User: The target is a HEPN domain-containing protein from Methanocaldococcaceae, possibly just one domain of it: MGFKCEEFKEIADNLPNFKSLPNEGRYRAAIGRYYYYTFLTVRDMIYRVDKREDIEKYYSSGLIHSFIRIYLNKFSKNIGSDELNIASMLLSKLHFLRKLADYNTNEKITYKHVLRAKRYSQSIIEILNNLEYNGVVGFETILKHLKEHGKEEGDEYKYFPRV

The starting design is an 88-residue minibinder: MILSLLRLLRKYKGNPEKVADIFVAVFGDVDDVDDDFFDDGESYESQREQILEAIAALRKEGSETAKRFLAVFEKALAVVEEKIAAEQ

Modelled complex:
């Protein structure tokens, strides 16, 4: 059993209140942990199901960050899900916050930014877990269902997005 | 983002708990309205018209949830008006 990315969420939830450390440093680090918790969770939901050879290169490169967002966006169009489109856009906003927190030393990062990152993270995960398509609930479960349906038609990835 | 939100508001018309869940997912306050809020695949004029329709419906409802959405959509209207003017 490997690293559980939920440890990142626990760090993010508690670090802003660890007052023996510098304020803004705590906030910047917390935002980063919310992003990586969310990113790894979504990546793993996809990777456990979608094993296509032509996308394997993304999982081992820095392109995985943009790939995950594009994947959610394209899949939202495939199944006609406005909920999933919102999740993909929230992931883009969370990624932007992480870049701001990591690299922009001219911007003051406050606890309001941490709360925004937390809200985006929680909302993305909640949307994906409650996502419903043709009576099937949960993003990963929907992927598995579509893969099985495609298998019955001779192409297990028939209903998956081209990426 | 705006078009998906508008479609979800129509889809869940009459179900304020679902509408509130969508709101909480996207907005903490009006400051969350930014450039990425609008959709690239549709004109700002078209998005403006749909925002105006949503505002009219929300004013008619008058609930606390509707008031929170109204503040956000009024901000979105101001921002989209600025974007339309910048294209002139």
């Amino acid at each position: 059993m490997g690293f559980k990315c939920e440890e990142f969420k626990e760090i993010a939830d508690n670090l802003p209140n660890f007052k023996s450390l510098p304020n803004e440093g705590r906030y910047r680090a917390a935002i980063g942990r919310y992003y990586y918790y969310t990113f790894l969770t979504v990546r793993d939901m996809i990777y456990r199901v979608d094993k296509r050879e032509d996308i394997e290169k993304y999982y081992s490169s820095g392109l995985i960050h943009s790939f995950i967002r594009i994947y959610l966006n394209k899949f939202s169009k495939n199944i006609g899900s406005d909920e999933l489109n919102i999740a993909s856009m929230l992931l883009s906003k969370l990624h932007f916050l992480r870049k701001l927190a990591d690299y922009n030393t001219n911007e003051k990062i406050t606890y309001k930014h941490v709360l925004r990152a937390k809200r985006y993270s929680q909302s993305i995960i909640e949307i994906l877990n409650n996502l419903e398509y043709n009576g099937v609930v949960g993003f990963e479960t929907i992927l598995k269902h579509l893969k099985e349906h495609g298998k019955e038609e001779g192409d297990e990835y028939k209903y998956f997005p081209r990426v | 983002m705006i078009l998906s939100l508008l479609r979800l508001l129509r889809k869940y018309k009459g179900n304020p708990e679902k509408v509130a869940d969508i709101f909480v997912a996207v907005f903490g306050d009006v400051d969350d309205v930014d450039d990425d809020f609008f959709d690239d695949g549709e004109s700002y004029e078209s998005q403006r018209e749909q925002i105006l329709e949503a505002i009219a419906a929300l004013r008619k409802e008058g609930s606390e949830t509707a008031k929170r959405f109204l503040a956000v959509f009024e901000k979105a209207l101001a921002v989209v008006e600025e974007k339309i003017a910048a294209e002139q």

How does it sit?

Expert: All structures and outcomes here are computed predictions, not assay measurements. The binder lies against target helices. In its first helix, S4 hydrogen-bonds to target D82 and N85, R7 and K11 form salt bridges with target D82 and E83, and L5 touches target I86. An acidic binder loop, carrying D29, D31, D32 and D34, pairs with target K93, K112, R116 and R119.

User: What happens with L8→Q in helix 1, plus D32→N and D34→S in the loop?

Expert: The predicted effect is negative. Binder L8 rests against target D82 and E83, D32 pairs with target R116 and R119, and D34 with target K93. The candidate cannot be placed reliably. Losing charge may hurt, but no mutation can be singled out.

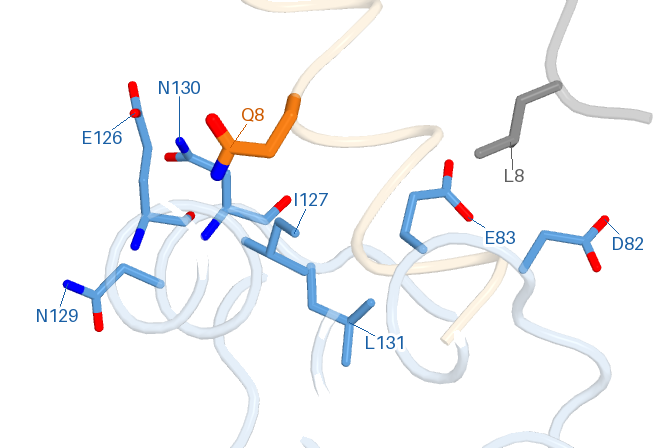
L8→Q near target D82 and E83, overlaid on the earlier pose, with the old side chain gray, the new orange and target residues blue. Only one of the repeated predictions is pictured each time, with dashes for its possible hydrogen bonds; the text goes by what most predictions agree on, which may be fewer bonds.

User: And A25→F in helix 2?

Expert: The predicted effect is about neutral, so the starting design remains the incumbent, the best so far. Alanine only grazes target L90, R119 and S123, while phenylalanine leans on R119. Binder D32 gains packing with target Y120 but loses its R116 salt bridge, perhaps an even trade.

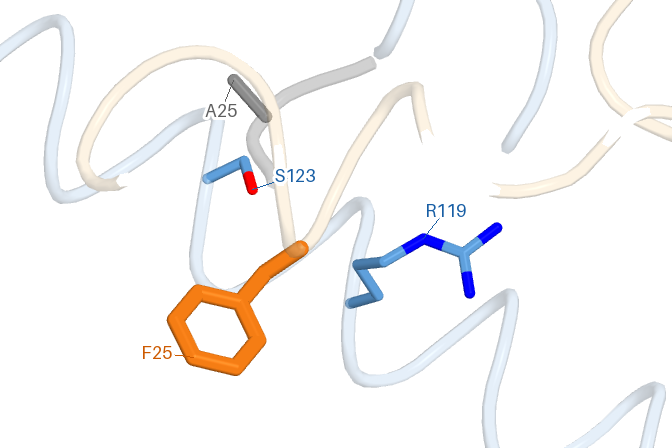
A25→F beside target R119 and S123, with the old binder overlaid on the new pose.

User: What about M1→Q at the binder's tip?

Expert: It has a negative predicted effect. Methionine nestles against target M89 and K93, whereas glutamine leaves the pose uncertain. A polar amide probably suits that greasy contact less well.

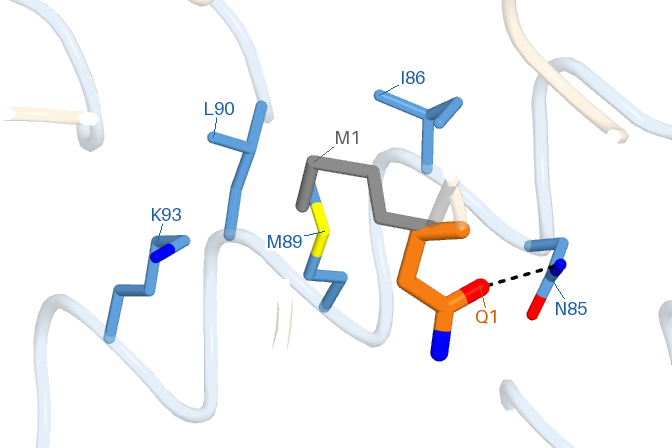
M1→Q near target M89, L90 and K93.

User: Suppose R7→N, A25→F and D34→T come together?

Expert: Together their predicted effect is negative. The binder gives up the charges that pair with target D82 and K93, and no dependable pose emerges. A25→F is neutral alone, so suspicion falls on the other mutations.

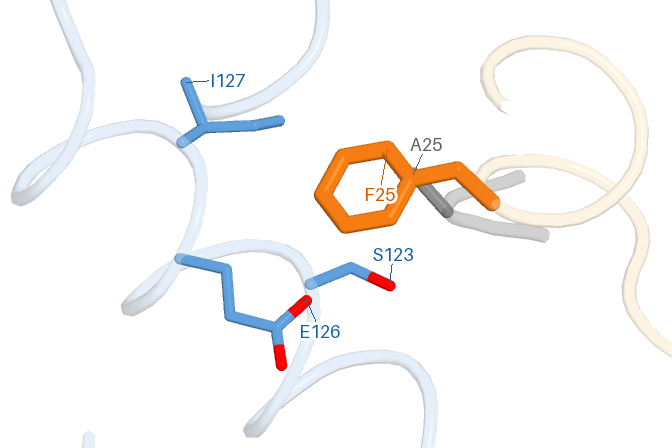
A25→F near target S123, E126 and I127.

User: How does R7→M do alone?

Expert: Here the predicted effect is negative. Binder R7 both lies against target D82 and forms a salt bridge with it. Methionine offers length without charge, and the placement becomes doubtful, suggesting that packing is not enough.

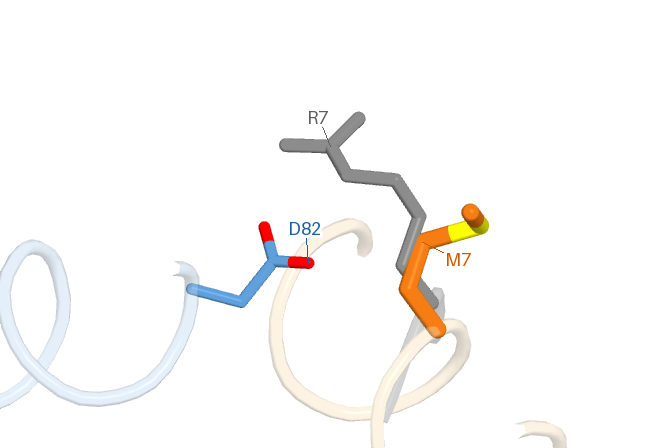
R7→M beside target D82.

User: What of M1→W, R7→F and L8→N?

Expert: The combination is negative in its predicted effect. It alters binder residues touching target M89, K93, D82 and E83, and yields no trustworthy pose. The lost salt bridge is one possible cause among several.

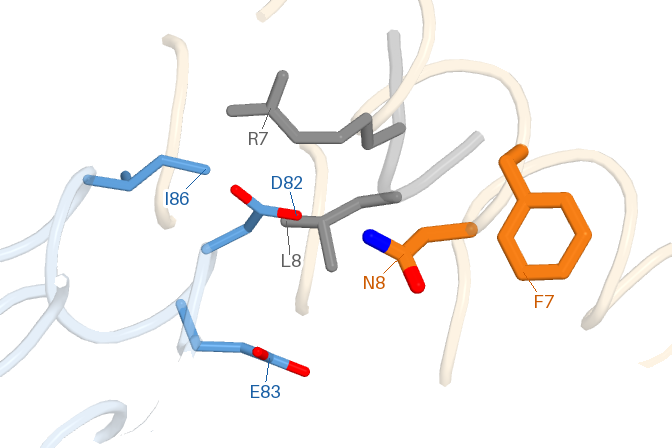
L8→N and R7→F near target D82, E83 and I86, overlaid on the earlier pose.

User: And K11→H in helix 1?

Expert: The predicted effect is negative. Binder K11 forms a salt bridge with target E83. Histidine, shorter and mostly uncharged, probably cannot replace it, and the pose is unresolved.

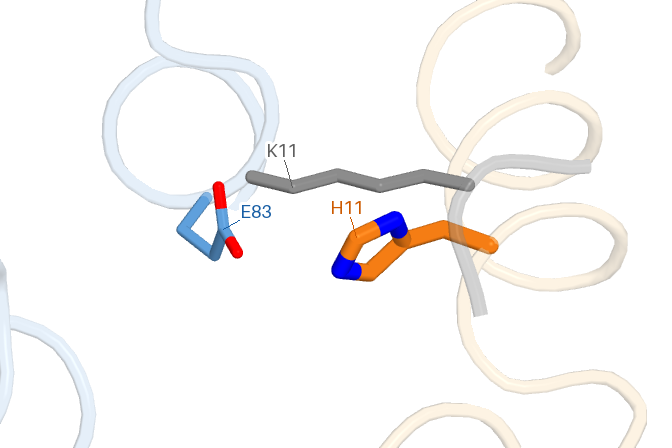
K11→H beside target E83.

User: What does R7→K do?

Expert: Its predicted effect is negative, with no reliable pose, even though the charge is kept. Target D82 may need arginine's reach and flat guanidinium group, which can donate hydrogen bonds to both carboxylate oxygens.

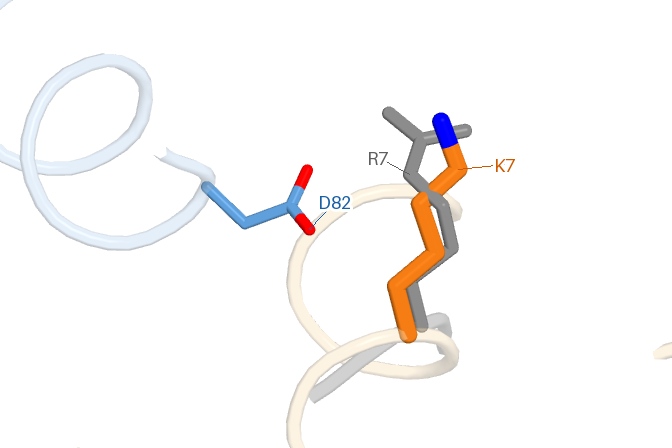
R7→K beside target D82.

User: And R7→S?

Expert: Serine also has a negative predicted effect. It lacks both the charge and the length that arginine brings to target D82, which may be why the binder finds no settled position.

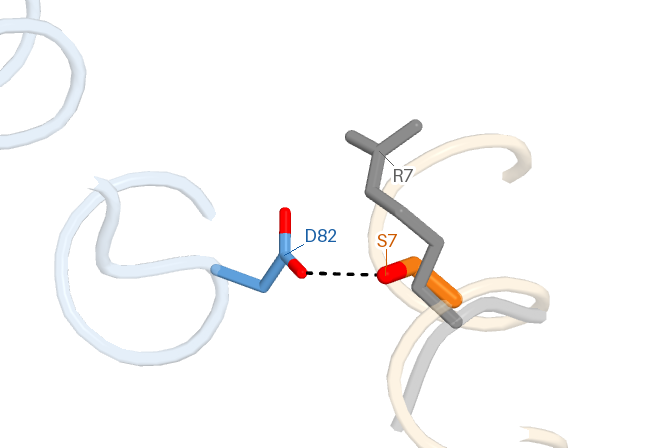
R7→S beside target D82.

User: What about L8→I, A25→F and the loop mutation D36→M?

Expert: The predicted effect is positive, and this candidate becomes the incumbent. Binder I8 keeps leucine's contacts with target D82 and E83, and F25 rests on target S123. Where D36 only brushes target M89, M36 lies against target K93 and F96. Added nonpolar contact plausibly helps, though no mutation earns the credit alone.

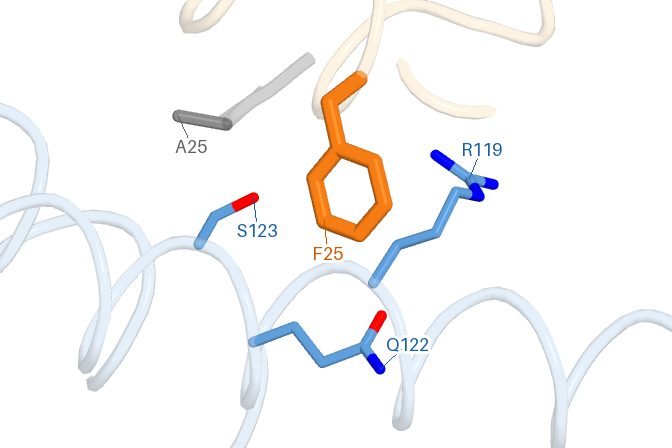
A25→F near target R119, Q122 and S123, with the old binder overlaid on the new pose.

User: How does R7→W fare on this incumbent?

Expert: Its predicted effect is strongly negative. The bulky, neutral ring cannot form arginine's salt bridge with target D82, and the binder has no credible placement.

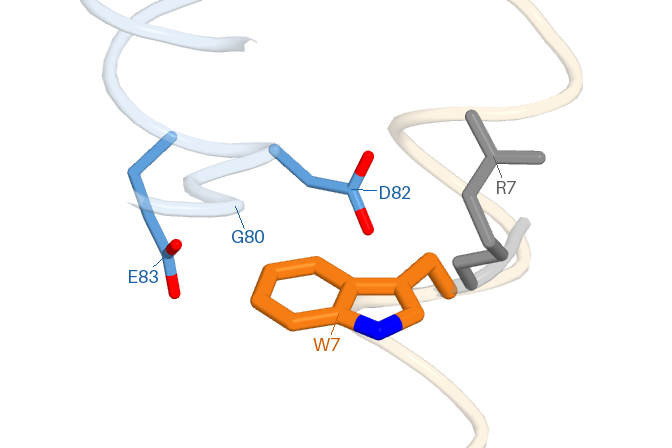
R7→W near target G80, D82 and E83, overlaid on the earlier pose.

User: And F27→L in helix 2?

Expert: A positive predicted effect makes this the incumbent. Neither side chain touches the target consistently, although binder D32 gains packing with target Y120. The benefit may be indirect, through how the helix holds the neighboring loop.

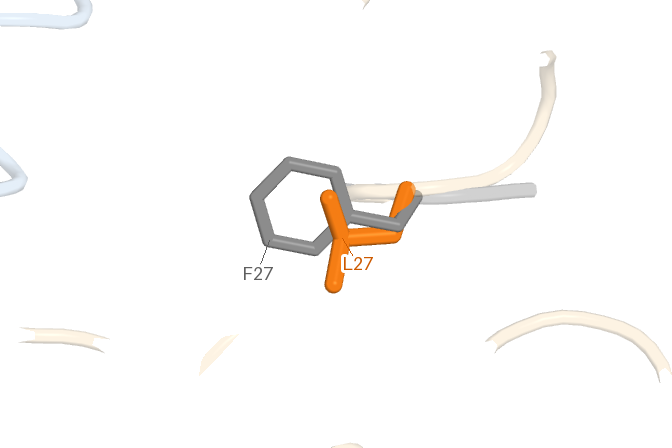
F27→L, with no target residue close enough to draw.

User: What does R7→W do with L27 in place?

Expert: Again the predicted effect is strongly negative. The pose is uncertain, and the loss of arginine's pairing with target D82 remains the likely reason.

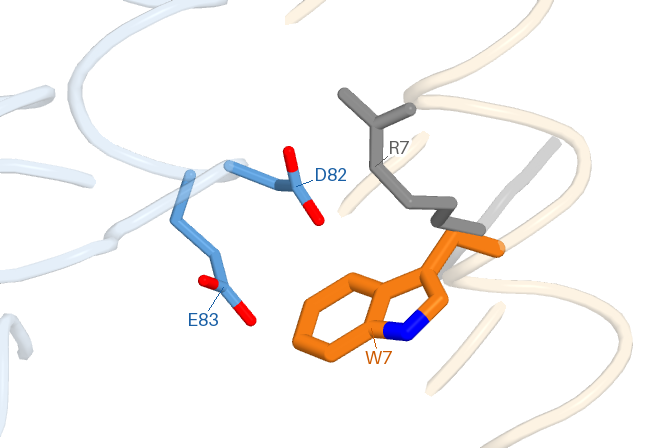
R7→W near target D82 and E83, overlaid on the earlier pose.

User: What about F23→I, also in helix 2?

Expert: The predicted effect is large and negative. Neither residue keeps a regular target contact. Binder I8 gains contact with target I86, while binder D32 loses its packing with target Y120. Those shifts hardly explain the size, so the ring may support the binder's own fold.

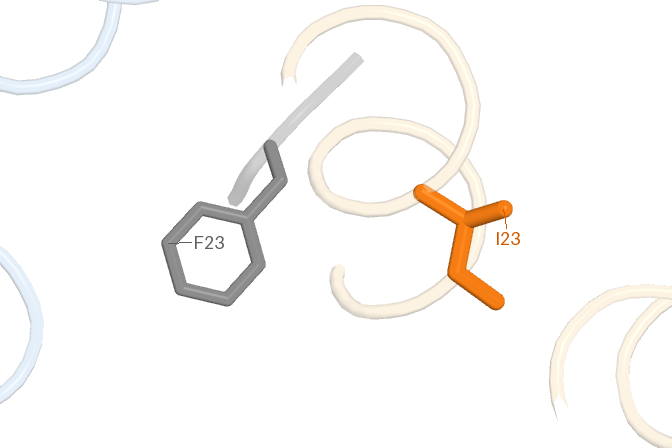
F23→I, with the old binder overlaid on the new pose and no target residue close enough to draw.

User: And its neighbor, I22→M?

Expert: This has a positive predicted effect and becomes the incumbent. Isoleucine just skims target I127. Methionine reaches target E126, I127 and N130, and its backbone hydrogen-bonds to target S123. Binder V24 gains contact with target R119, and binder D21 approaches the like-charged target E126. The gains apparently outweigh that repulsion and the loss of binder F25's contact with target Q122 and binder D32's backbone hydrogen bond to target K93.

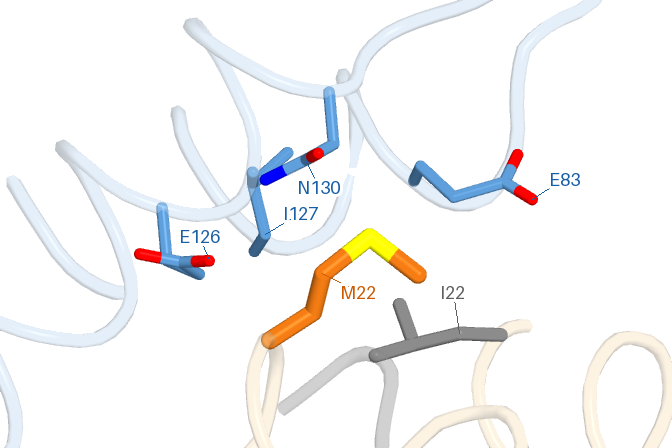
I22→M near target E126, I127 and N130.

User: What happens with I2→L in helix 1?

Expert: The predicted effect is strongly positive, and the mutation joins the incumbent. Contacts do not explain it, as neither residue holds on to the target. Leucine generally favors helices more than isoleucine does, so it might steady this one.

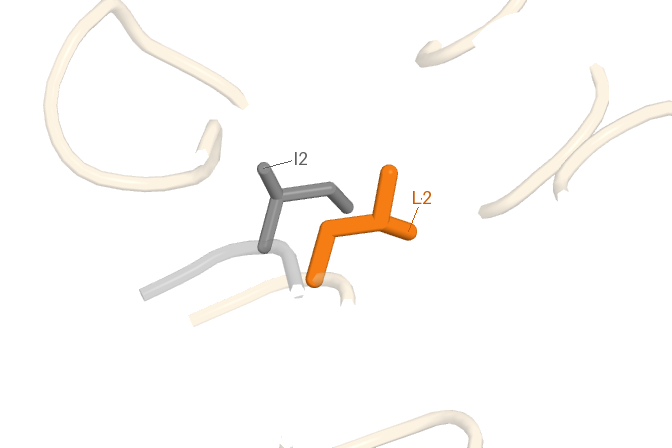
I2→L, with no target residue close enough to draw.

User: How about M22→E and F25→A, with F69→Y in helix 4?

Expert: Their joint predicted effect is strongly negative, with no dependable pose. Glutamate puts a negative charge where binder M22 meets target E126 and I127. Alanine removes a ring that now touches target L90, R119, Y120 and S123. Binder F69 has no lasting target contact. Any of these mutations could contribute.

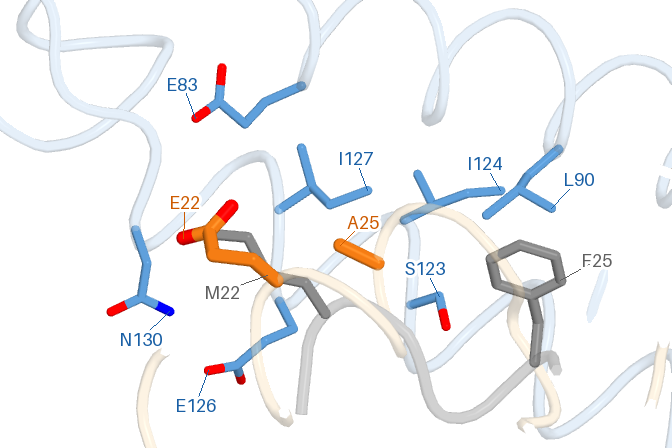
F25→A and M22→E near target L90, S123, E126 and I127, overlaid on the earlier pose.

User: And M22→W alone?

Expert: Tryptophan's predicted effect is strongly negative. It keeps contact with target I127 but meets target E83 and I86 instead of E126, and the backbone hydrogen bond to target S123 disappears. Binder V24 also leaves target R119. Despite some gains elsewhere, such as binder L5 touching target I86, the rigid ring seems to unseat helix 2.

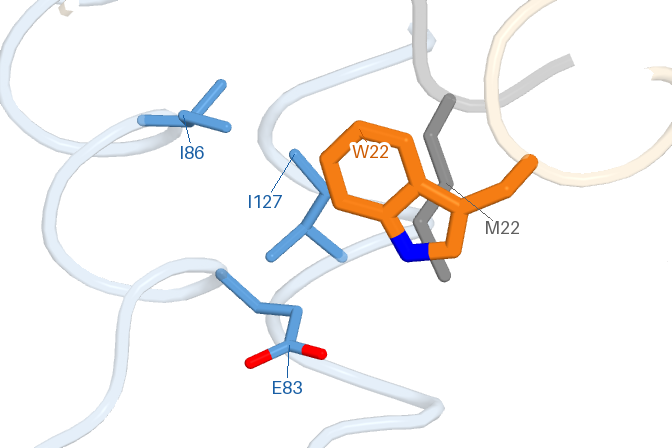
M22→W near target E83, I86 and I127, with the old binder overlaid on the new pose.

User: Which design is best overall?

Expert: It carries I2→L, L8→I, I22→M, A25→F, F27→L and D36→M, and is predicted to be far better than the start, with a confidently modelled interface: MLLSLLRILRKYKGNPEKVADMFVFVLGDVDDVDDMFFDDGESYESQREQILEAIAALRKEGSETAKRFLAVFEKALAVVEEKIAAEQ

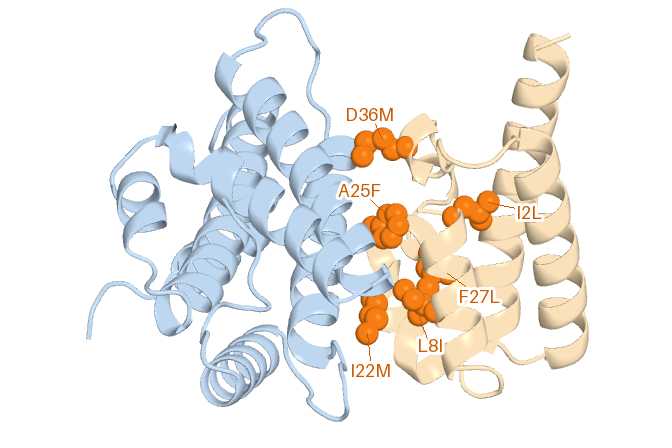
The final complex, with the target pale blue, the binder pale orange and side chains that differ from the start as orange spheres.

User: So what does this target want from a binder?

Expert: The predictions favor complementary charges around a largely nonpolar center. Target D82 and E83 are best met by arginine at binder position 7 and lysine at 11, with S4 hydrogen-bonding alongside. The favored design keeps binder D31, D32 and D34 opposite target K112, R116 and K93, though none is mutated alone.

In between, the predictions favor methionine at binder position 1 against target M89 and L90, and a flexible methionine at 22 against target E126 and I127. Binder F23 ends up touching target I86. Binder I8, F25 and M36 add nonpolar contact, but are supported only as a group. Leucines at binder positions 2 and 27 appear to help indirectly.

The changes to avoid, by these predictions, are replacing binder R7, even with lysine, and putting glutamine at 1, histidine at 11, tryptophan at 22 or isoleucine at 23.